# Side-chain replacements in a minibinder against a GIY-YIG domain-containing protein

The starting design was a 71-residue minibinder that laid its second helix across a GIY-YIG domain-containing protein and paired a strand with one of the target's. All structures and outcomes described here were model predictions, not experimental results.

Target sequence: MGWVYILECSDATLYVGSTSALAQRFEQHQRGEGAAYTRRRLPVRLIWCARFDRISEAFAFEKKVQGWSRAKKLALIEGRYDSGLWARGVKPSRMHIRTDHLPTITPW

Starting design: DEAVERMFRKMLTNPKYQSEVQLYLAKFLDEEAAKNPGKPVVFSVKIDPKLFEEFKEYLKEEIKKELEAQQ

Structure prediction before any mutation:
């Protein structure tokens, strides 16, 4: 079992990662021990995550999402994805996906 | 309990508590995944308002436990 997650950094950039333990990994990021990228951009905010049955599936999805544009990542966060994301190996099990609009990141 | 409610509002509205609230959120999501093996868990600030309401109740319970432990 694995997670893919997206953090909003202090400079509003997006960091994509994968982990077997979401809370432990997020705490590492908050302490500046997660990655060099996020360490230089604290505080970070958890804005999206999804569980995968296998860590290998989470890692594969992480690699795909890391290559996406900001607009496409924001579309994922807003639940706006189309069947094309499914064809690229996305398996969010409950959501109809659209990419018609850029998402707005809320400050929460 | 008014103390719990006051602290809950403080944690959700004061930027000082943002990192702590975020860590509680990550812990809640780990627990939701463990309770429901094989059930999908997806969280986004925009996707699942029902899951977020459940998180808010989780956070109130954690605050209650913390306040009771101080007594």
């Amino acid at each position: 079992m694995g997670w893919v997650y997206i953090l909003e950094c202090s400079d509003a950039t997006l960091y994509v990662g994968s982990t077997s333990a979401l809370a432990q990994r997020f705490e590492q990021h908050q302490r500046g021990e997660g990655a060099a990228y996020t360490r230089r951009r604290l505080p970070v905010r958890l804005i999206w995550c999804a569980r995968f049955d296998r860590i290998s599936e989470a890692f594969a999805f992480e690699k795909k999402v890391q290559g996406w544009s900001r607009a496409k990542k924001l579309a994922l966060i807003e639940g706006r994805y189309d069947s094309g994301l499914w064809a690229r190996g996305v398996k969010p099990s409950r959501m109809h996906i659209r990419t018609d609009h850029l998402p707005t990141i809320t400050p929460w | 309990d008014e103390a719990v409610e006051r602290m809950f509002r403080k944690m959700l509205t004061n930027p000082k508590y943002q990192s702590e609230v975020q860590l509680y959120l990550a812990k809640f999501l780990d627990e939701e995944a463990a309770k429901n093996p094989g059930k999908p868990v997806v969280f986004s600030v925009k996707i699942d308002p029902k899951l977020f309401e459940e998180f808010k109740e989780y956070l109130k319970e954690e605050i209650k436990k913390e306040l009771e432990a101080q007594q």

On that helix, Gln22 hydrogen-bonded to the backbone of target Leu46, Ala26 and Leu29 packed around target Leu22, and Asp30 hydrogen-bonded to target Trp3 and the backbone of target Leu22 and Ala23. Binder Val41 and Phe43 paired with target Arg51 and Cys49, while several nonpolar side chains gathered around target Trp108. Each trial was made from, and compared with, the baseline, meaning the best design so far. All replacements were in the binder.

Trial 1. Asp30Tyr, Val42Leu and Phe43Val replaced the hydrogen-bonding aspartate and strand residues touching target Ala50 and Cys49. The predicted binding outcome was a large loss. The variant could not be placed reliably. Losing the aspartate's bonds was a plausible cause, although the strand replacements may have contributed.

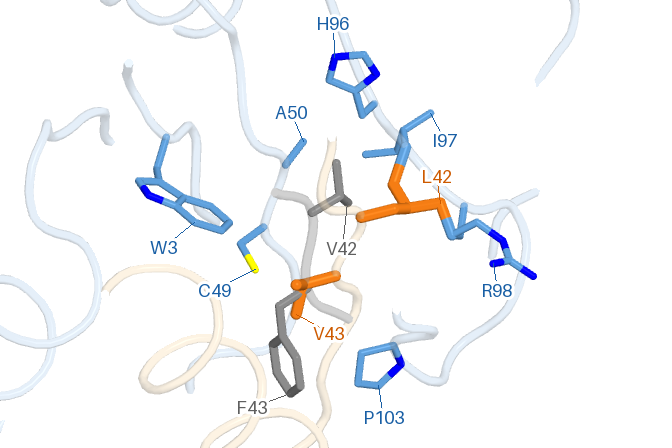
Val42Leu and Phe43Val, with old side chains in gray, new ones in orange, and target residues including Trp3, Cys49 and Ala50 in blue. The close-ups each come from a single predicted structure, whose polar contacts are dashed; the text follows the consensus of the predictions, so the two can differ.

Trial 2. Gln22His and Leu29Val altered a glutamine touching target Phe26, Arg45 and Leu46, and a leucine lying against target Trp3 and Leu22. The model expected binding to fall steeply. The binder shifted, His22 kept its neighbors without the hydrogen bond, and Val29 reached only target Trp3. Both new side chains may have lacked the necessary reach.

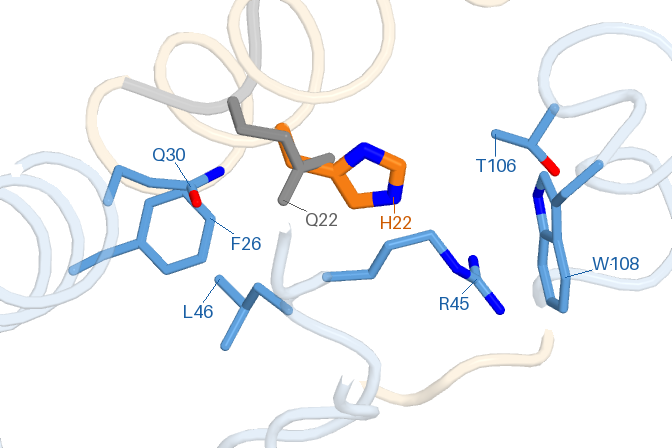
Gln22His beside target Phe26, Arg45 and Leu46.

Trial 3. Leu25Val shortened a residue resting on target Trp108, and Asp30Leu replaced the partner of target Trp3, Leu22 and Ala23. The variant showed a large loss of predicted affinity. Its position on the target was uncertain. A leucine side chain cannot accept hydrogen bonds, which may have left the target's donors unsatisfied.

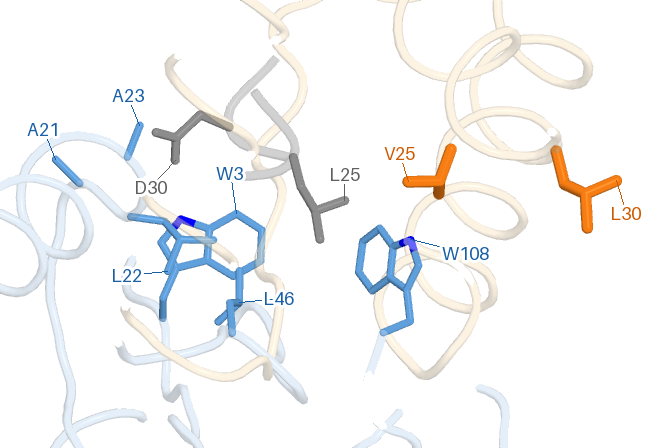
Asp30Leu and Leu25Val, laid onto the earlier pose, near target Trp3, Leu22, Ala23 and Trp108.

Trial 4. Lys39Gln and Phe55Tyr changed residues contacting target Arg51 and Trp108, respectively. Computed against the baseline, the outcome was flat for binding, and neither was kept. Gln39 retained the hydrogen bond, presumably because it came from the backbone, whereas Tyr55 only grazed the tryptophan.

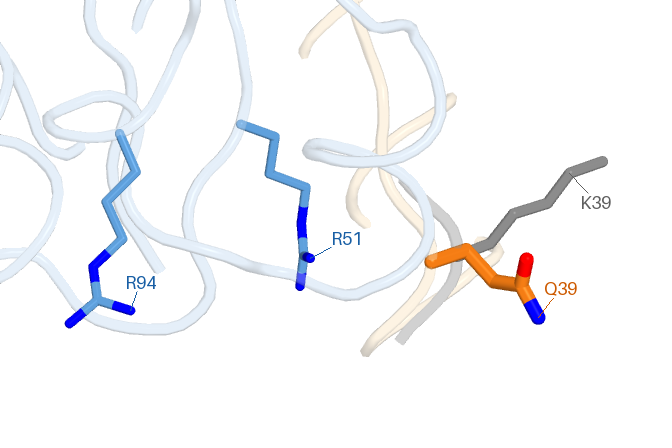
Lys39Gln with target Arg51 and Arg94.

Trial 5. Ala26Leu enlarged a residue nestled against target Leu22, Ala23 and Phe26. Pro40Asn and Val41Phe changed residues beside target Arg51, the valine also touching Trp3. When these were introduced, predicted affinity fell sharply. Leu26 added target Leu46, Asn40 reached target Phe52 and Asp53, and Phe41 left target Trp3 for Ser93 and Met95. The binder moved and lost several helix contacts, possibly displaced by the added bulk.

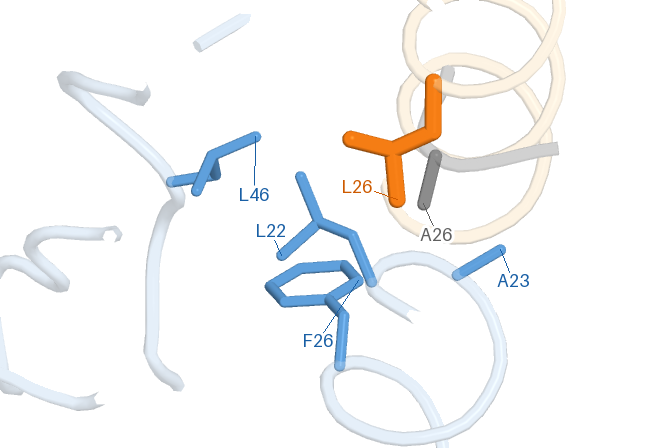
Ala26Leu among target Leu22, Ala23, Phe26 and Leu46.

Trial 6. Val21Phe, Gln22Trp and Ser44Tyr replaced a contact with target Trp108 and hydrogen bonds to the backbone of target Leu46 and Ile77. The modelled result for binding was a heavy loss. The rings found many partners: Phe21 added target Ile105, Trp22 spread over target Leu46 to Cys49, and Tyr44 reached target Trp86 and its surroundings. Accommodating them apparently pulled the helix away from target Phe26, Glu27 and Gln30.

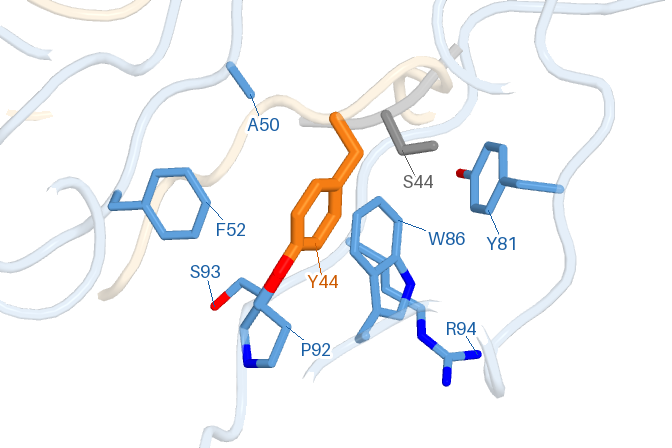
Ser44Tyr, with the old binder laid onto the new pose, near target Phe52, Trp86 and Pro92.

Trial 7. Leu25Ile, Pro37Trp and Asp48Tyr changed a partner of target Trp108, a proline brushing target Arg51, and an aspartate without steady contact. Binding was expected to drop substantially. All three new residues made only glancing contacts, and binder Phe52 and Phe55 lost their packing against target Trp108, suggesting that the cluster around it had loosened.

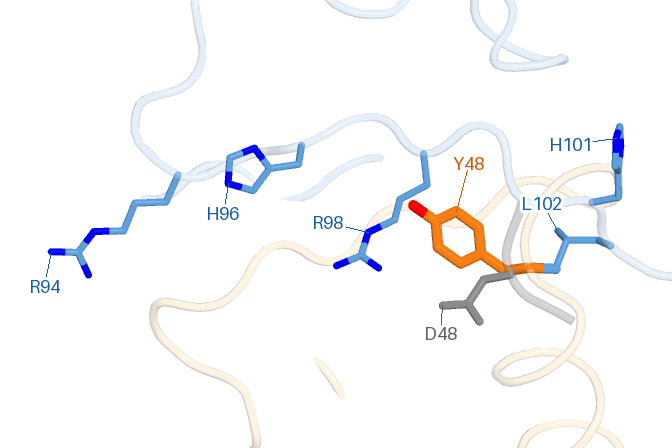
Asp48Tyr near target His96, Arg98 and Leu102.

Trial 8. Val41Leu lengthened a strand residue lying on target Trp3, and Phe52Met replaced a ring touching target Trp108. The variant gained predicted affinity and became the baseline. Leu41 kept the backbone pairing and packed against both Trp3 and Arg51 of the target, while Met52 stayed on Trp108. Fuller packing may have outweighed the lost hydrogen bonds from binder Ala33 and Asn36 to target Arg51, but neither replacement was tested alone.

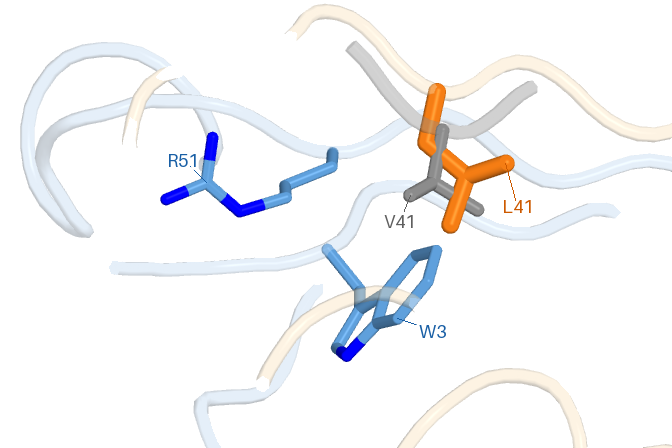
Val41Leu with target Trp3 and Arg51.

Trial 9. Phe43Trp enlarged the ring on target Cys49, and Val45Pro replaced a valine that, in this baseline, packed and paired with target Ile47. The computed outcome was positive for binding, and both were carried forward. Trp43 kept its backbone bond and extended over target Leu46 and Ile47. Pro45, lacking an amide hydrogen, retained only the packing. Broader contact or a stiffer loop could have compensated.

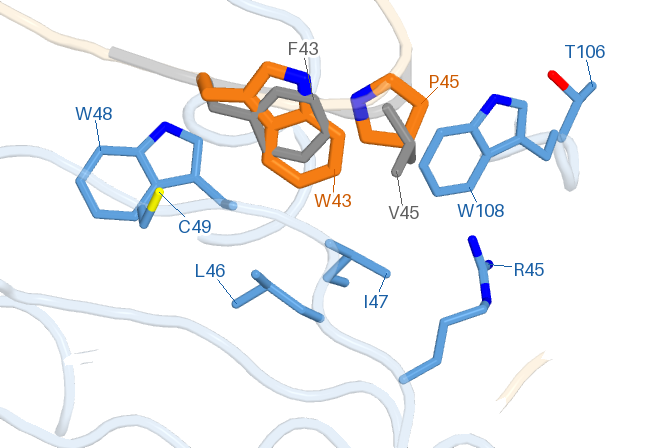
Phe43Trp and Val45Pro along target Leu46, Ile47 and Cys49.

Trial 10. Pro15Gly changed a residue away from the interface, and Leu25Ile one packed against target Leu46 and Trp108. With these in the binder, predicted affinity fell markedly. The pose changed, and Ile25 held no steady contact. As in trials 3 and 7, a side chain branched next to the backbone may have suited this helical site poorly, although glycine could also have loosened the helix.

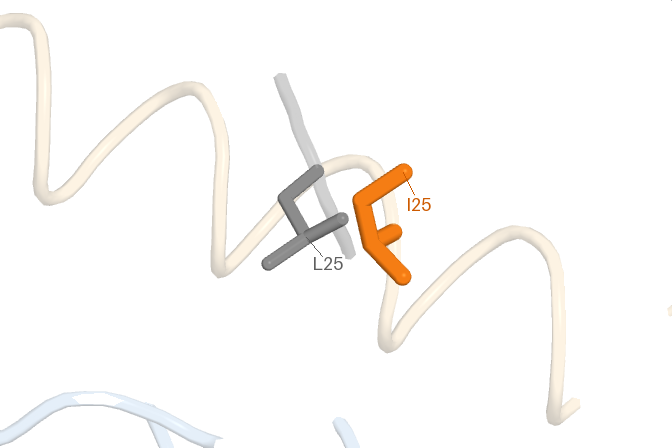
Leu25Ile, with the old binder laid onto the new pose and no target residue near enough to draw.

Trial 11. Asp30Tyr and Ala33Trp altered two neighbors of target Trp3, and Val42Gln a residue against target Trp48, Ala50 and Trp86. The predicted binding outcome was a severe loss. No dependable pose emerged, as with every variant lacking Asp30. That pattern implicated its hydrogen bonds, though it was never replaced alone.

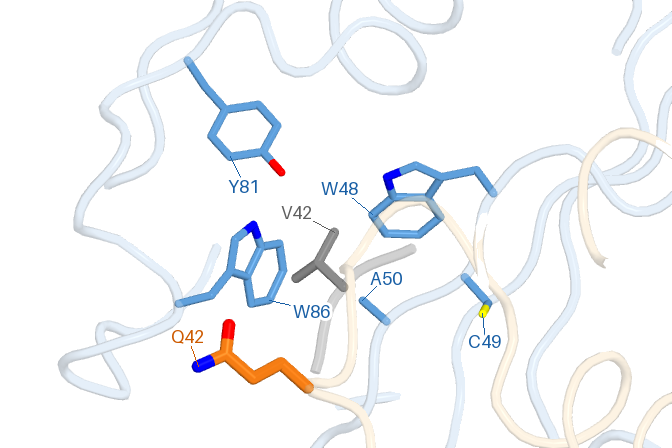
Val42Gln, laid onto the earlier pose, near target Trp48, Ala50 and Trp86.

Trial 12. Pro40Ile replaced a proline now touching target Trp86 and Ala87, and Val42Ala trimmed the valine on target Trp48, Ala50 and Trp86. The model expected binding to fall. Ile40 merely brushed target Arg51, Ala42 lost target Ala50, and binder Leu41 and Trp43 also shed contacts. The proline may have helped to position the strand.

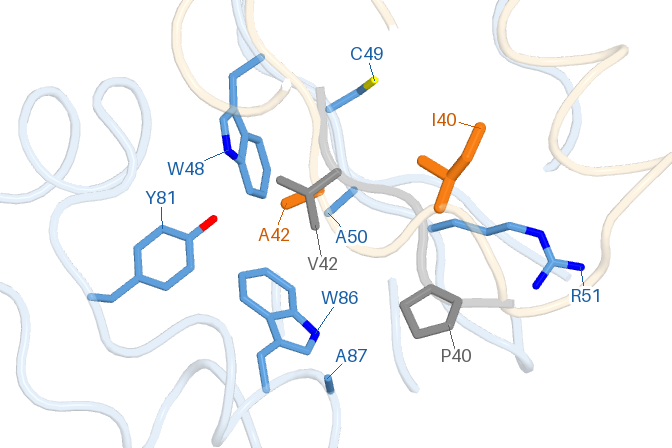
Val42Ala and Pro40Ile with target Trp48, Ala50, Arg51 and Trp86.

Trial 13. Leu23Asn replaced the residue on target Glu27, and Val42Phe enlarged the valine beside target Trp48 and Trp86. The variant lost considerable predicted affinity. Asn23 made only faint contacts, and Phe42 exchanged target Trp48 for Tyr81 and Ser83. Asparagine's poor fit to helices, or an oversized ring, might have been responsible.

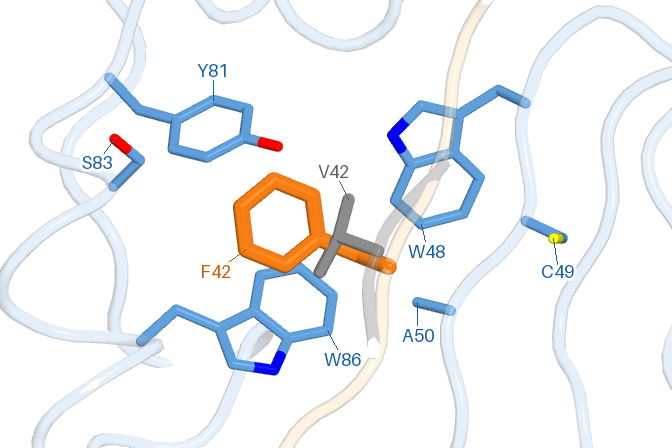
Val42Phe among target Trp48, Tyr81, Ser83 and Trp86.

Trial 14. Val42Ile extended the same valine, Ile47Pro replaced a loop residue on target Gly79, and Lys50Glu reversed a charge outside the interface. Computed against the baseline, the outcome was positive for binding, and all three were retained. Ile42 lay against target Trp48 and Trp86, while Pro47 and Glu50 had no steady partners. Binder Ala33 gained target Met1 and binder Pro45 gained target Ile77, but Trp43 lost its packing along the target strand. These mixed changes did not clearly explain the gain.

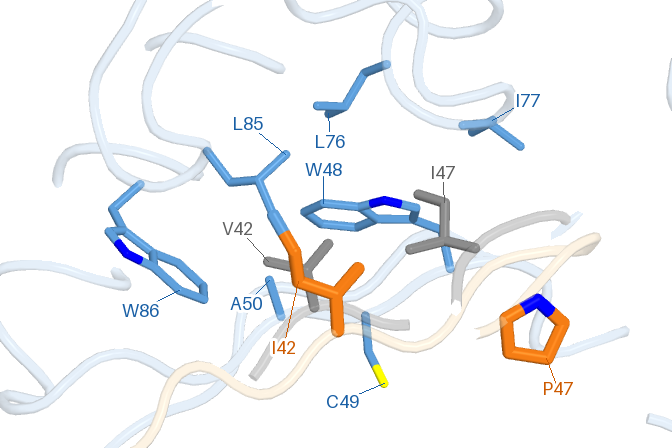
Val42Ile and Ile47Pro with target Trp48, Ile77 and Trp86.

Trial 15. Gln18Glu changed a residue skimming target Arg45 and Pro107, and Leu23Trp the leucine on target Glu27. When both were introduced, predicted affinity held, and the baseline stood. Glu18 formed a salt bridge with target Arg45, and Trp23 met target Phe26. Contacts lost at binder Lys39 and Trp43 may have offset these additions.

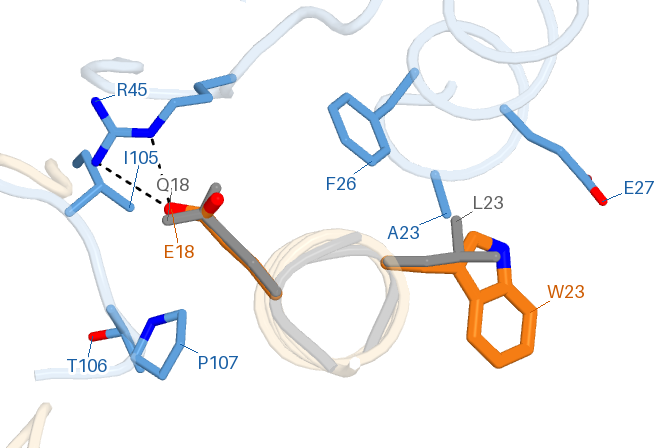
Leu23Trp and Gln18Glu near target Phe26, Glu27 and Arg45.

Trial 16. Ile42Ala trimmed the residue on target Trp48 and Trp86, while Trp43Phe and Met52Phe restored the original rings at two sites touching target Trp108. The modelled binding outcome was essentially even, leaving the baseline unchanged. Ala42 touched target Ala50, both phenylalanines reached Trp108, and the pairing with target Cys49 survived. These sites appeared to accept several nonpolar combinations.

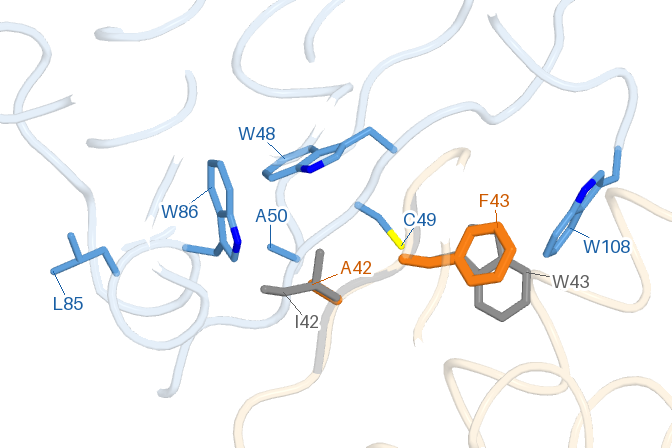
Trp43Phe and Ile42Ala with target Trp48, Cys49, Ala50 and Trp108.

Trial 17. Ser19Thr and Trp43Phe changed residues whose backbones bonded to target Gln30 and Cys49, respectively. The model expected binding to hold, and neither was adopted. Thr19 traded its hydrogen bond for packing, and Phe43 kept the pairing while touching target Ile47 and Trp108. Either aromatic ring seemed adequate at position 43.

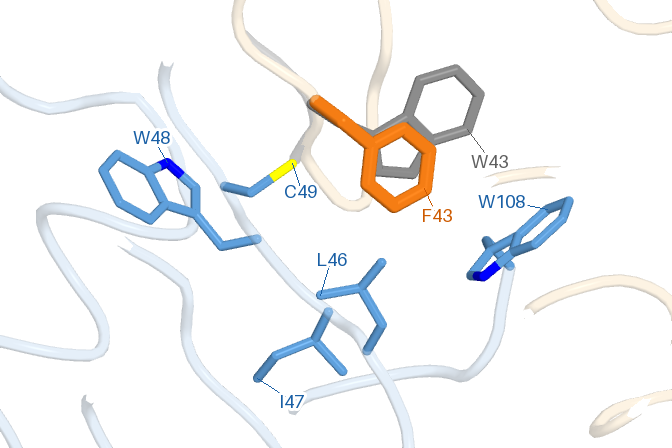
Trp43Phe beside target Ile47, Cys49 and Trp108.

The best design was that of trial 14, which was predicted to bind far better than the start, with a confidently modelled interface. It carried Val41Leu, Val42Ile, Phe43Trp, Val45Pro, Ile47Pro, Lys50Glu and Phe52Met.

Final design: DEAVERMFRKMLTNPKYQSEVQLYLAKFLDEEAAKNPGKPLIWSPKPDPELMEEFKEYLKEEIKKELEAQQ

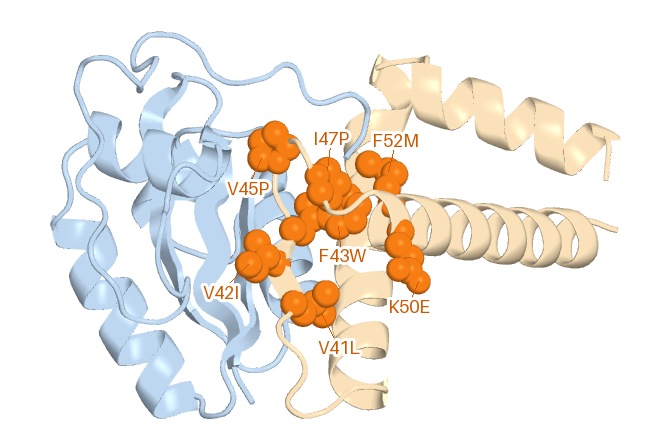
The final complex, with the target in pale blue, the binder in pale orange, and side chains differing from the start as orange spheres.

Overall, the predictions favored a conserved helix and an adjustable strand, although grouped replacements left individual contributions uncertain. On the binder's helix, they favored Asp30 accepting hydrogen bonds from target Trp3 and the nearby backbone, Gln22 bonding to target Leu46, a small residue at position 26, and leucines at 25 and 29 against target Trp108 and Trp3. On its strand, they favored backbone pairing with target Cys49 and Arg51, with leucine at 41, a modest aliphatic residue at 42 and an aromatic at 43. Prolines suited the flanking loops, and methionine or phenylalanine at 52 served against target Trp108. They disfavored variants that removed Asp30, put valine or isoleucine at 25, or gained contacts through bulky side chains while shifting the helix from its seat.